# Mutations in a minibinder against an HTH merR-type domain-containing protein

The target was an HTH merR-type domain-containing protein from the Terrabacteria group.

Target sequence: MSDRTGSADAAAKAPHSIVDVARSAGVSSRTLRHYDAIGLLPATALGEGGLRRYDDRALVRLQRILLLRGLGLGLPEVARVLDGEQDDVTALRAHVGWLEQERDRLARQLAAVRTTITRIERGDDMTAHDTFDGFDQTRFKQEVEERWGADAWQRGQEWWSSQDTAAKGAFQAEQRAIAHDAAALAASGDGPTSAAGLALARRQLAWLGQAPGPGVTADRFRTLADMYVHDERFTQAYEWAGVGASAALRDAMHALADAGEV

Starting binder: SRRLRDLIDFKGDMLAEVAGMMELLAILERRLSDSDDDDDEEKREELKEAYDKAEDLYFKLYFIFLFNFFKELDEEDDDD

The two are predicted to dock like this:
Amino acid sequence: MSDRTGSADAAAKAPHSIVDVARSAGVSSRTLRHYDAIGLLPATALGEGGLRRYDDRALVRLQRILLLRGLGLGLPEVARVLDGEQDDVTALRAHVGWLEQERDRLARQLAAVRTTITRIERGDDMTAHDTFDGFDQTRFKQEVEERWGADAWQRGQEWWSSQDTAAKGAFQAEQRAIAHDAAALAASGDGPTSAAGLALARRQLAWLGQAPGPGVTADRFRTLADMYVHDERFTQAYEWAGVGASAALRDAMHALADAGEV
Amino acid sequence: SRRLRDLIDFKGDMLAEVAGMMELLAILERRLSDSDDDDDEEKREELKEAYDKAEDLYFKLYFIFLFNFFKELDEEDDDD
Repeated sequence: MSDRTGSADAAAKAPHSIVDVARSAGVSSRTLRHYDAIGLLPATALGEGGLRRYDDRALVRLQRILLLRGLGLGLPEVARVLDGEQDDVTALRAHVGWLEQERDRLARQLAAVRTTITRIERGDDMTAHDTFDGFDQTRFKQEVEERWGADAWQRGQEWWSSQDTAAKGAFQAEQRAIAHDAAALAASGDGPTSAAGLALARRQLAWLGQAPGPGVTADRFRTLADMYVHDERFTQAYEWAGVGASAALRDAMHALADAGEV
Repeated sequence: SRRLRDLIDFKGDMLAEVAGMMELLAILERRLSDSDDDDDEEKREELKEAYDKAEDLYFKLYFIFLFNFFKELDEEDDDD
């Protein structure tokens, strides 16, 4: 049975392949797959072999995405503008405000780093005040609340604040110990289904399960595990302990979920 | 789906920012660890306190992330 008829129908509805769109727009196919995956730019149709295809409307939307991204808007802000929740001018003005705050934050960080370098080169002493001055916890709270509401911050903050110093220390120490044991697993070559691998994943599950909320399901556990490998910002939570720690932890977490223990 | 991806990007950037400061504070503390100077001992303690405050913030943000991450995954069952 030939798929030529199905391919011709998909091409008639959505004449632009992902490869052609990527080339003409100056982006990677990986970027376009990501935009589809997060719902920002859904593929119009799937052609033969599941190849993503796009119509002219999708190309117009892509051009808007790229314009707003080129002006520095994050993907969530771009999505809000495209969904009609803000007009373009209002979104850009808010983005200017955000950029000014980010510039000020980066300037403080840069000054702290430069001061540190200068003092190391001269042998001068540093104070904790000089080094830590650029952080303002209130900004993080405000930004979380502005984007996701007070509940997004409040329940996690209340839980964390209810923990005494010893309990906080224990949570922090366990995360470090999990990272060290993940690095040891990677170095050992024992594999994710070994006793060591499954024990490591059980510790991670227990550690995550202490967070307030609806609980940890197998799908959530797998999704989070994949982030430890695929997003450098989350990789650093474990990879500092040794090369391959994040991948070993991710694989052990999948093994535990596959074993039905999540 | 858009809310979950926004959460990941925003919280990931915040976590990376605090982790970078923790790393810097640890580097500064280690530089002073070989010193015999009494003034350096006081500065080492100040750096340890700053590190502890940054670590507290890091884990607070991480648990806030986890709560919202697991909540948003529940809500995405209906995105089809």

Every structure and binding outcome came from computed predictions, not from measurement.

## Trial 1: aspartate 13 to asparagine, lysine 60 to leucine, phenylalanine 67 to serine, asparagine 68 to leucine

Binder Asp13 formed a salt bridge with target Arg233, and Lys60 lay against target Trp153 and Trp160 while hydrogen-bonding to Gln137 and Gln157. Phe67 and Asn68 touched target Pro212 and Ala152, respectively.

The predicted effect was strongly positive, and all four mutations were carried forward. Leu60 kept the tryptophan contacts and Leu68 added target Trp148, while Asn13 and Ser67 hydrogen-bonded to target Arg233 and the Pro212 backbone, respectively. Leucines probably suited these aromatic surroundings better than polar residues, although no mutation was tested alone.

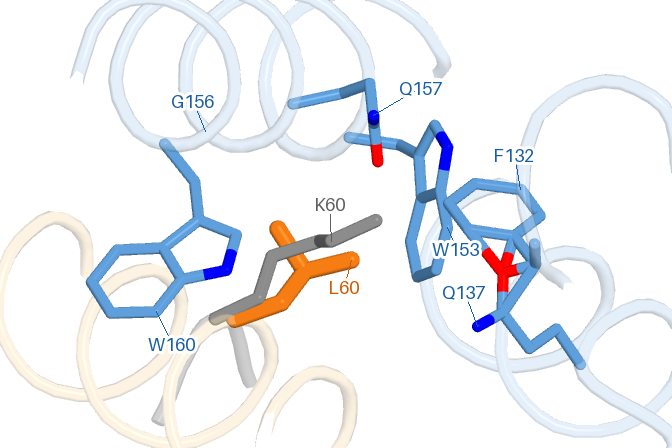
Lysine 60 to leucine near target Trp153 and Trp160, with the old side chain gray, the new one orange and target residues blue. Here and below, any dashes link polar atoms that lie close in one sampled model; the text counts only contacts that most of the models share.

## Trial 2: glutamate 55 to lysine, phenylalanine 59 to glutamine

Both binder residues contacted target Gln172, and Phe59 also reached Trp160 and Trp207. The pair was expected to reduce affinity relative to the best design so far. Gln59 hydrogen-bonded to target Gln175 but lost Trp207, while Lys55 stayed against Gln172. Lost aromatic packing may have outweighed the new bond.

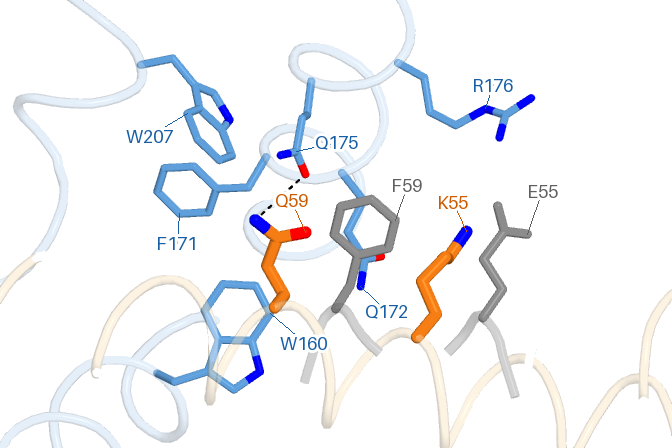
Phenylalanine 59 to glutamine and glutamate 55 to lysine, near target Gln172 and Trp207.

## Trial 3: lysine 11 to leucine, asparagine 13 to tyrosine, alanine 54 to leucine, serine 67 to valine

Binder Lys11 touched target Phe234 and Ala54 touched Phe135; Asn13 and Ser67 bonded to target Arg233 and Pro212. The predicted effect was negative. Leu11 and Tyr13 only grazed the target, Leu54 met its Phe132, and both hydrogen bonds disappeared, a plausible cost.

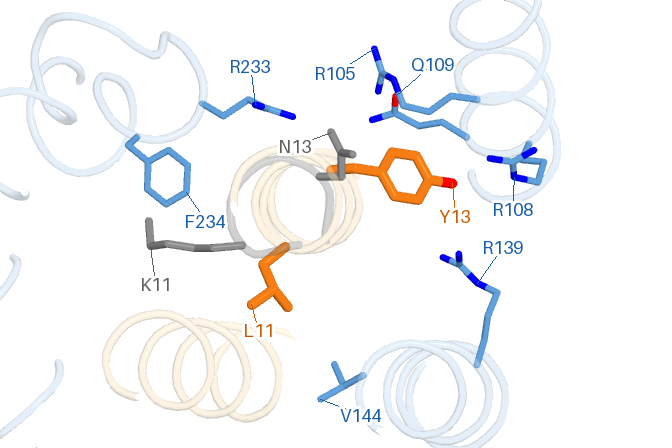
Asparagine 13 to tyrosine and lysine 11 to leucine, near target Val144, Arg233 and Phe234.

## Trial 4: leucine 24 to glycine, glutamate 55 to glutamine, leucine 57 to isoleucine, leucine 66 to glutamine

The original residues' target partners included Val113, Gln172, Phe140 and Leu208, respectively. These mutations were expected to reduce affinity. The binder shifted, Gly24 made little contact, and Gln66 bonded to the target's Leu208 backbone but left Ala211. Reduced nonpolar packing possibly contributed.

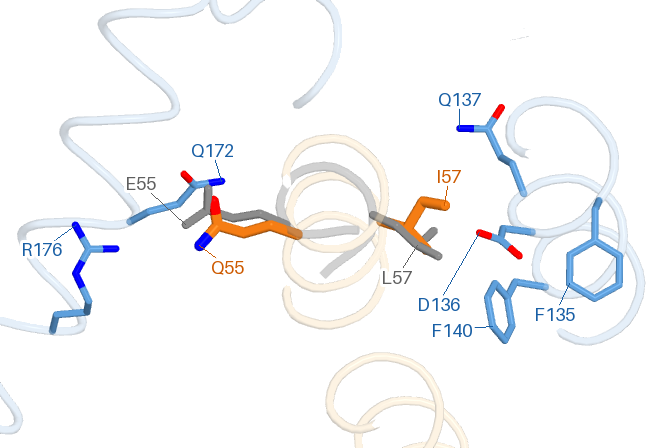
Leucine 57 to isoleucine and glutamate 55 to glutamine, near target Phe140 and Gln172.

## Trial 5: phenylalanine 59 to histidine, phenylalanine 69 to leucine

Binder Phe59 rested on target Trp160 and Trp207, and Phe69 on Arg220, Thr223 and Leu224. Replacing both had a strongly negative predicted effect. His59, like the earlier glutamine, traded target Trp207 for a bond to Gln175, and Leu69 touched only target Met227. Both sites appeared to prefer large nonpolar rings.

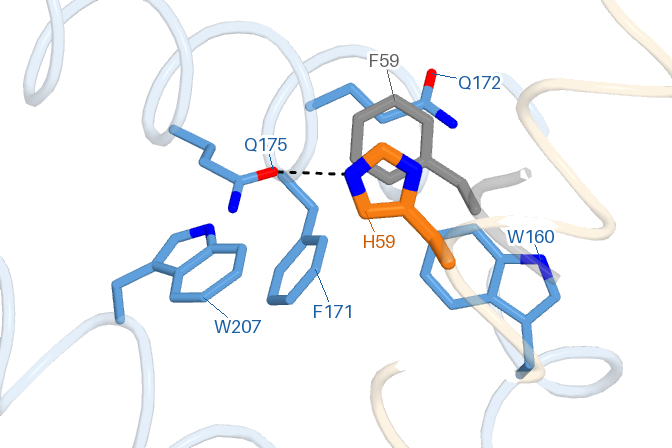
Phenylalanine 59 to histidine, near target Trp160, Gln175 and Trp207.

## Trial 6: glutamate 55 to serine, phenylalanine 70 to aspartate

Binder Glu55 touched target Gln172, while Phe70 sat against Leu208, Val216 and Arg220. Affinity was expected to fall sharply, and no reliable binding arrangement emerged. A charge in a largely nonpolar site may have been responsible.

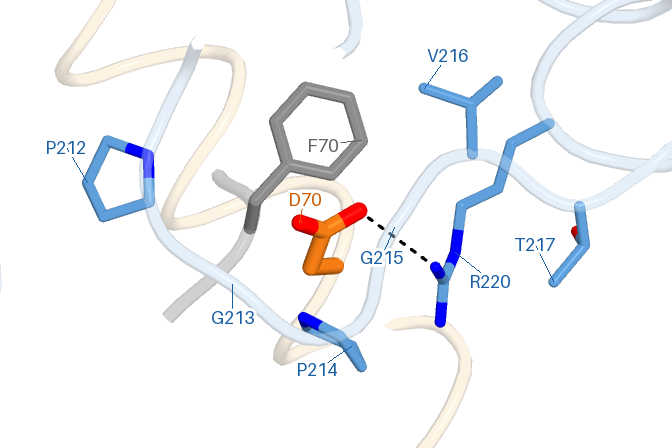
Phenylalanine 70 to aspartate, near target Pro214, Val216 and Arg220.

## Trial 7: leucine 25 to valine, leucine 73 to methionine

Binder Leu25 had no consistent partner, and Leu73 touched target Trp148. The predicted effect was negative. Val25 reached target Phe132, and Met73 lay against Asp219, Arg220 and Thr223; these contacts did not explain the decline.

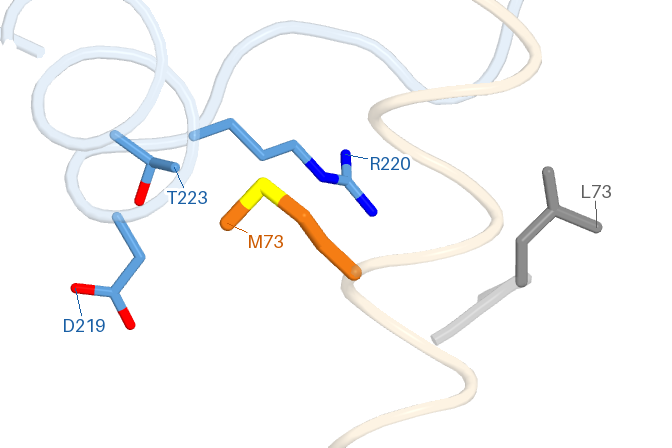
Leucine 73 to methionine near target Asp219, Arg220 and Thr223, with the old binder overlaid on the new pose.

## Trial 8: leucine 7 to valine, phenylalanine 59 to threonine, tyrosine 62 to leucine, phenylalanine 69 to glutamate

Binder Leu7 contacted target Trp148, Phe59 and Tyr62 shared target Trp207, and Phe69 met target Leu224. The set was expected to reduce affinity greatly. The binder could not be placed with confidence, perhaps because three aromatic rings were removed together.

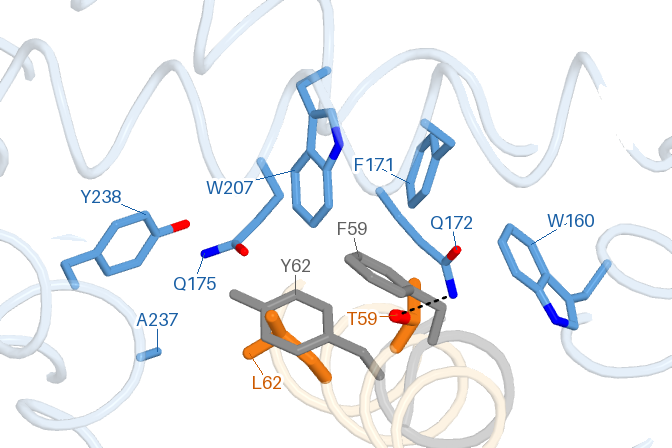
Phenylalanine 59 to threonine and tyrosine 62 to leucine, near target Trp160 and Trp207.

## Trial 9: tyrosine 51 to phenylalanine, leucine 60 to lysine, serine 67 to phenylalanine, leucine 68 to asparagine

Binder Tyr51 lacked a stable contact, both leucines lay on target tryptophans, and Ser67 bonded to target Pro212. The predicted effect was strongly negative, leaving the complex uncertain. Three mutations restored starting residues, suggesting that positions 60, 67 and 68, as a group, mattered to the first trial's gain.

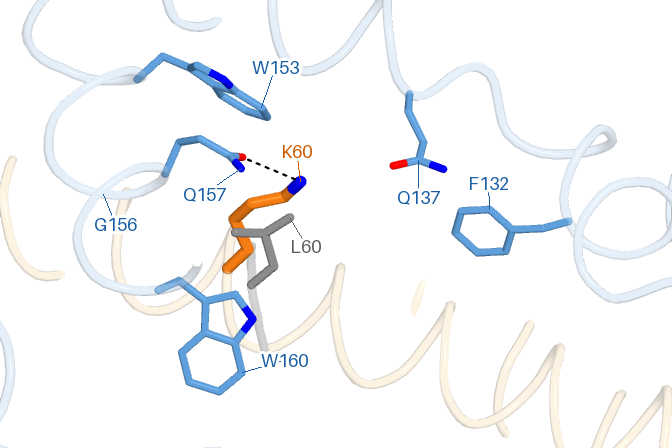
Leucine 60 to lysine, near target Trp153, Gln157 and Trp160.

## Trial 10: lysine 53 to isoleucine, leucine 60 to arginine

Binder Lys53 made no lasting contact, whereas Leu60 touched target Trp153, Gln157 and Trp160. Reduced affinity was predicted. Ile53 gained target Ala128 and Phe132, and Arg60 bonded to Gln157 but lost Trp153. A charge again seemed ill-suited beside the tryptophans.

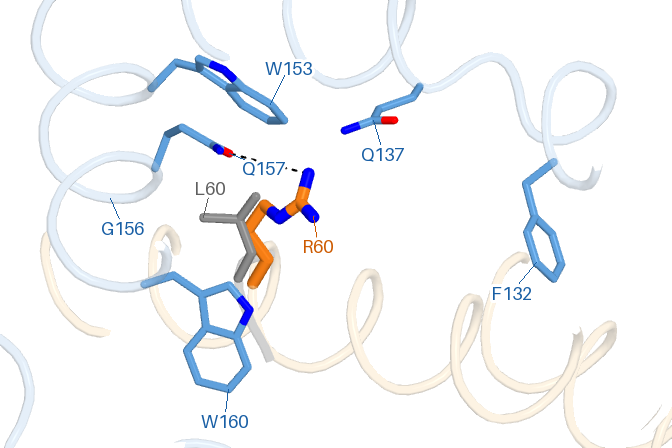
Leucine 60 to arginine, near target Trp153, Gln157 and Trp160.

## Trial 11: leucine 4 to glutamate, glycine 12 to methionine

Binder Leu4 leaned on target Arg220, and Gly12 brushed Arg233 and Phe234. The predicted effect was strongly negative. Glu4 formed a salt bridge with Arg220, but Met12 scarcely reached the target and binder Asn13 lost its bond to Arg233. Bulk at position 12 may have disturbed its neighbor.

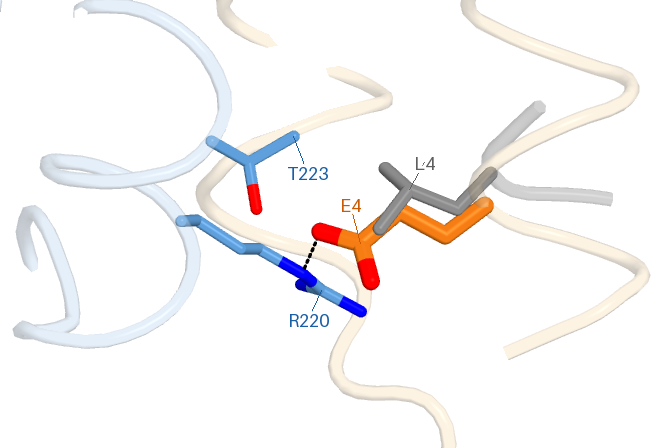
Leucine 4 to glutamate, near target Arg220 and Thr223.

## Trial 12: leucine 7 to tyrosine, asparagine 13 to glutamine, lysine 53 to tyrosine, leucine 60 to tryptophan

Binder Leu7 and Leu60 touched target tryptophans, Asn13 bonded to target Arg233, and Lys53 had no regular partner. A large reduction in affinity was expected. No dependable pose resulted, so crowding by the larger side chains remained conjecture.

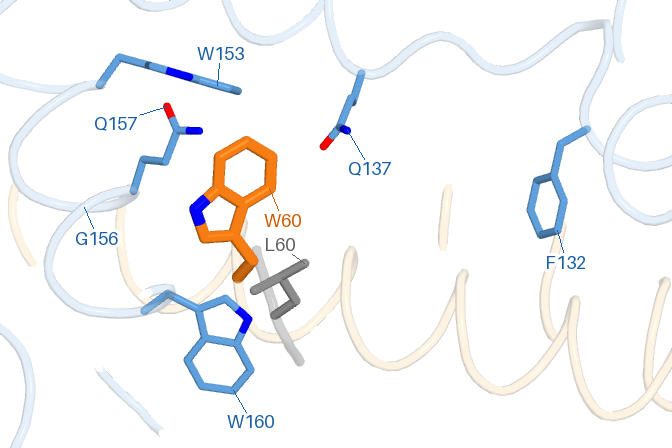
Leucine 60 to tryptophan, near target Trp153 and Trp160.

## Trial 13: lysine 11 to phenylalanine, leucine 57 to valine

In the best design so far, still that of trial 1, Lys11 touched target Phe234, and Leu57 touched Phe135, Gln137 and Phe140. The mutations were expected to enhance affinity, and both were kept.

Phe11 settled against target Val144 and Trp148, binder Phe10 gained target Arg147, and Val57 gave up Phe140. The ring plausibly extended an aromatic cluster around Trp148, which leucine at position 11 had not reached in trial 3, but its contribution was not isolated.

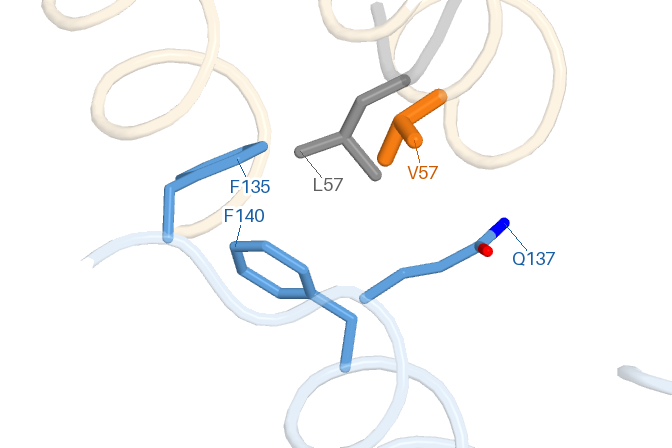
Leucine 57 to valine, near target Phe135, Gln137 and Phe140.

## Trial 14: alanine 19 to arginine, leucine 47 to phenylalanine

Binder Ala19 had no consistent contact, and Leu47 skimmed target Ala128. The predicted effect was about neutral, and neither mutation was kept. Arg19 reached target Gln236 and Phe47 covered Met126 to Ala128, gains possibly offset by contacts lost with target Phe132, Gln137 and Phe140.

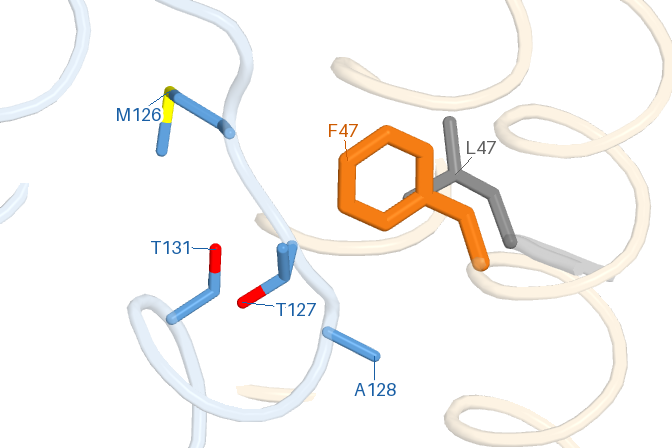
Leucine 47 to phenylalanine, near target Met126, Thr127 and Ala128.

## Trial 15: phenylalanine 10 to glutamine, leucine 61 to isoleucine, isoleucine 64 to leucine, phenylalanine 69 to methionine

Binder Phe10 lay across target Glu143, Val144, Arg147 and Trp148; the others' target partners included Phe140, Trp153 and Met227, respectively. Together the mutations had a negative predicted effect. Gln10 replaced packing with hydrogen bonds, and Met69 lost Met227. Removing the two rings was a likely cause.

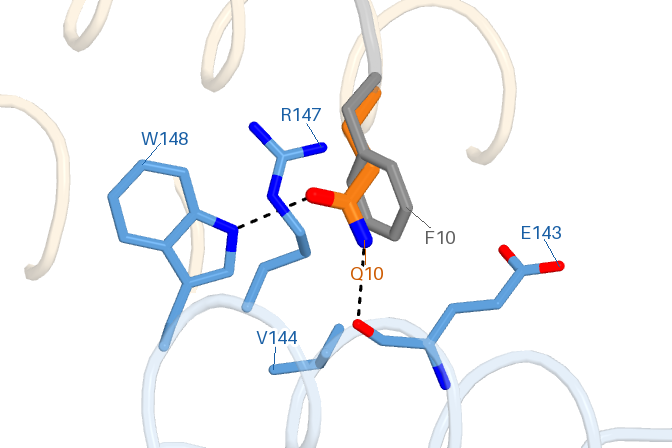
Phenylalanine 10 to glutamine, near target Glu143, Val144, Arg147 and Trp148.

## The resulting design and what the predictions favored

The best design overall came from trial 13 and included the mutations of trial 1. Its modelled interface was confident, and its predicted affinity was greatly enhanced over the start.

Final binder: SRRLRDLIDFFGNMLAEVAGMMELLAILERRLSDSDDDDDEEKREELKEAYDKAEDVYFLLYFIFLSLFFKELDEEDDDD

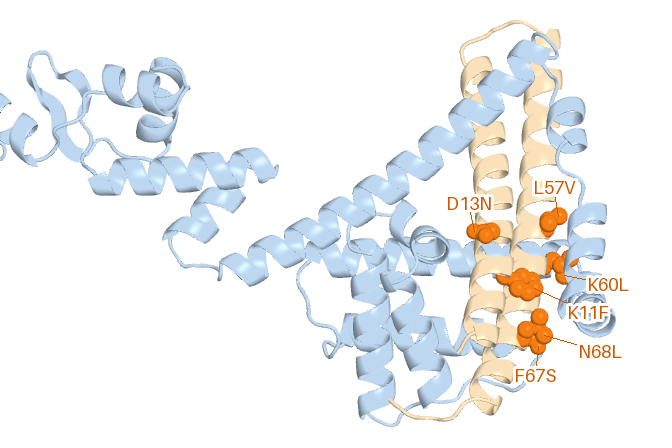
The final complex, with the target pale blue, the binder pale orange and side chains that differ from the start as orange spheres.

The predictions favored a broad nonpolar face on the binder's second helix: aromatic rings at 59, 62 and 63 around target Trp207, and phenylalanines at 69 and 70 beside target Leu224. Leucines at 60 and 68 suited the neighboring target tryptophans. On the first helix, they favored phenylalanines at 10 and 11 against target Val144 and Trp148, with a small residue at 12 and asparagine at 13 beside target Arg233.

Designs fared worse in the predictions when interface rings became smaller or polar, even with new hydrogen bonds, or when position 60 became charged or very bulky. Because mutations always came in groups, each of these preferences remained an inference.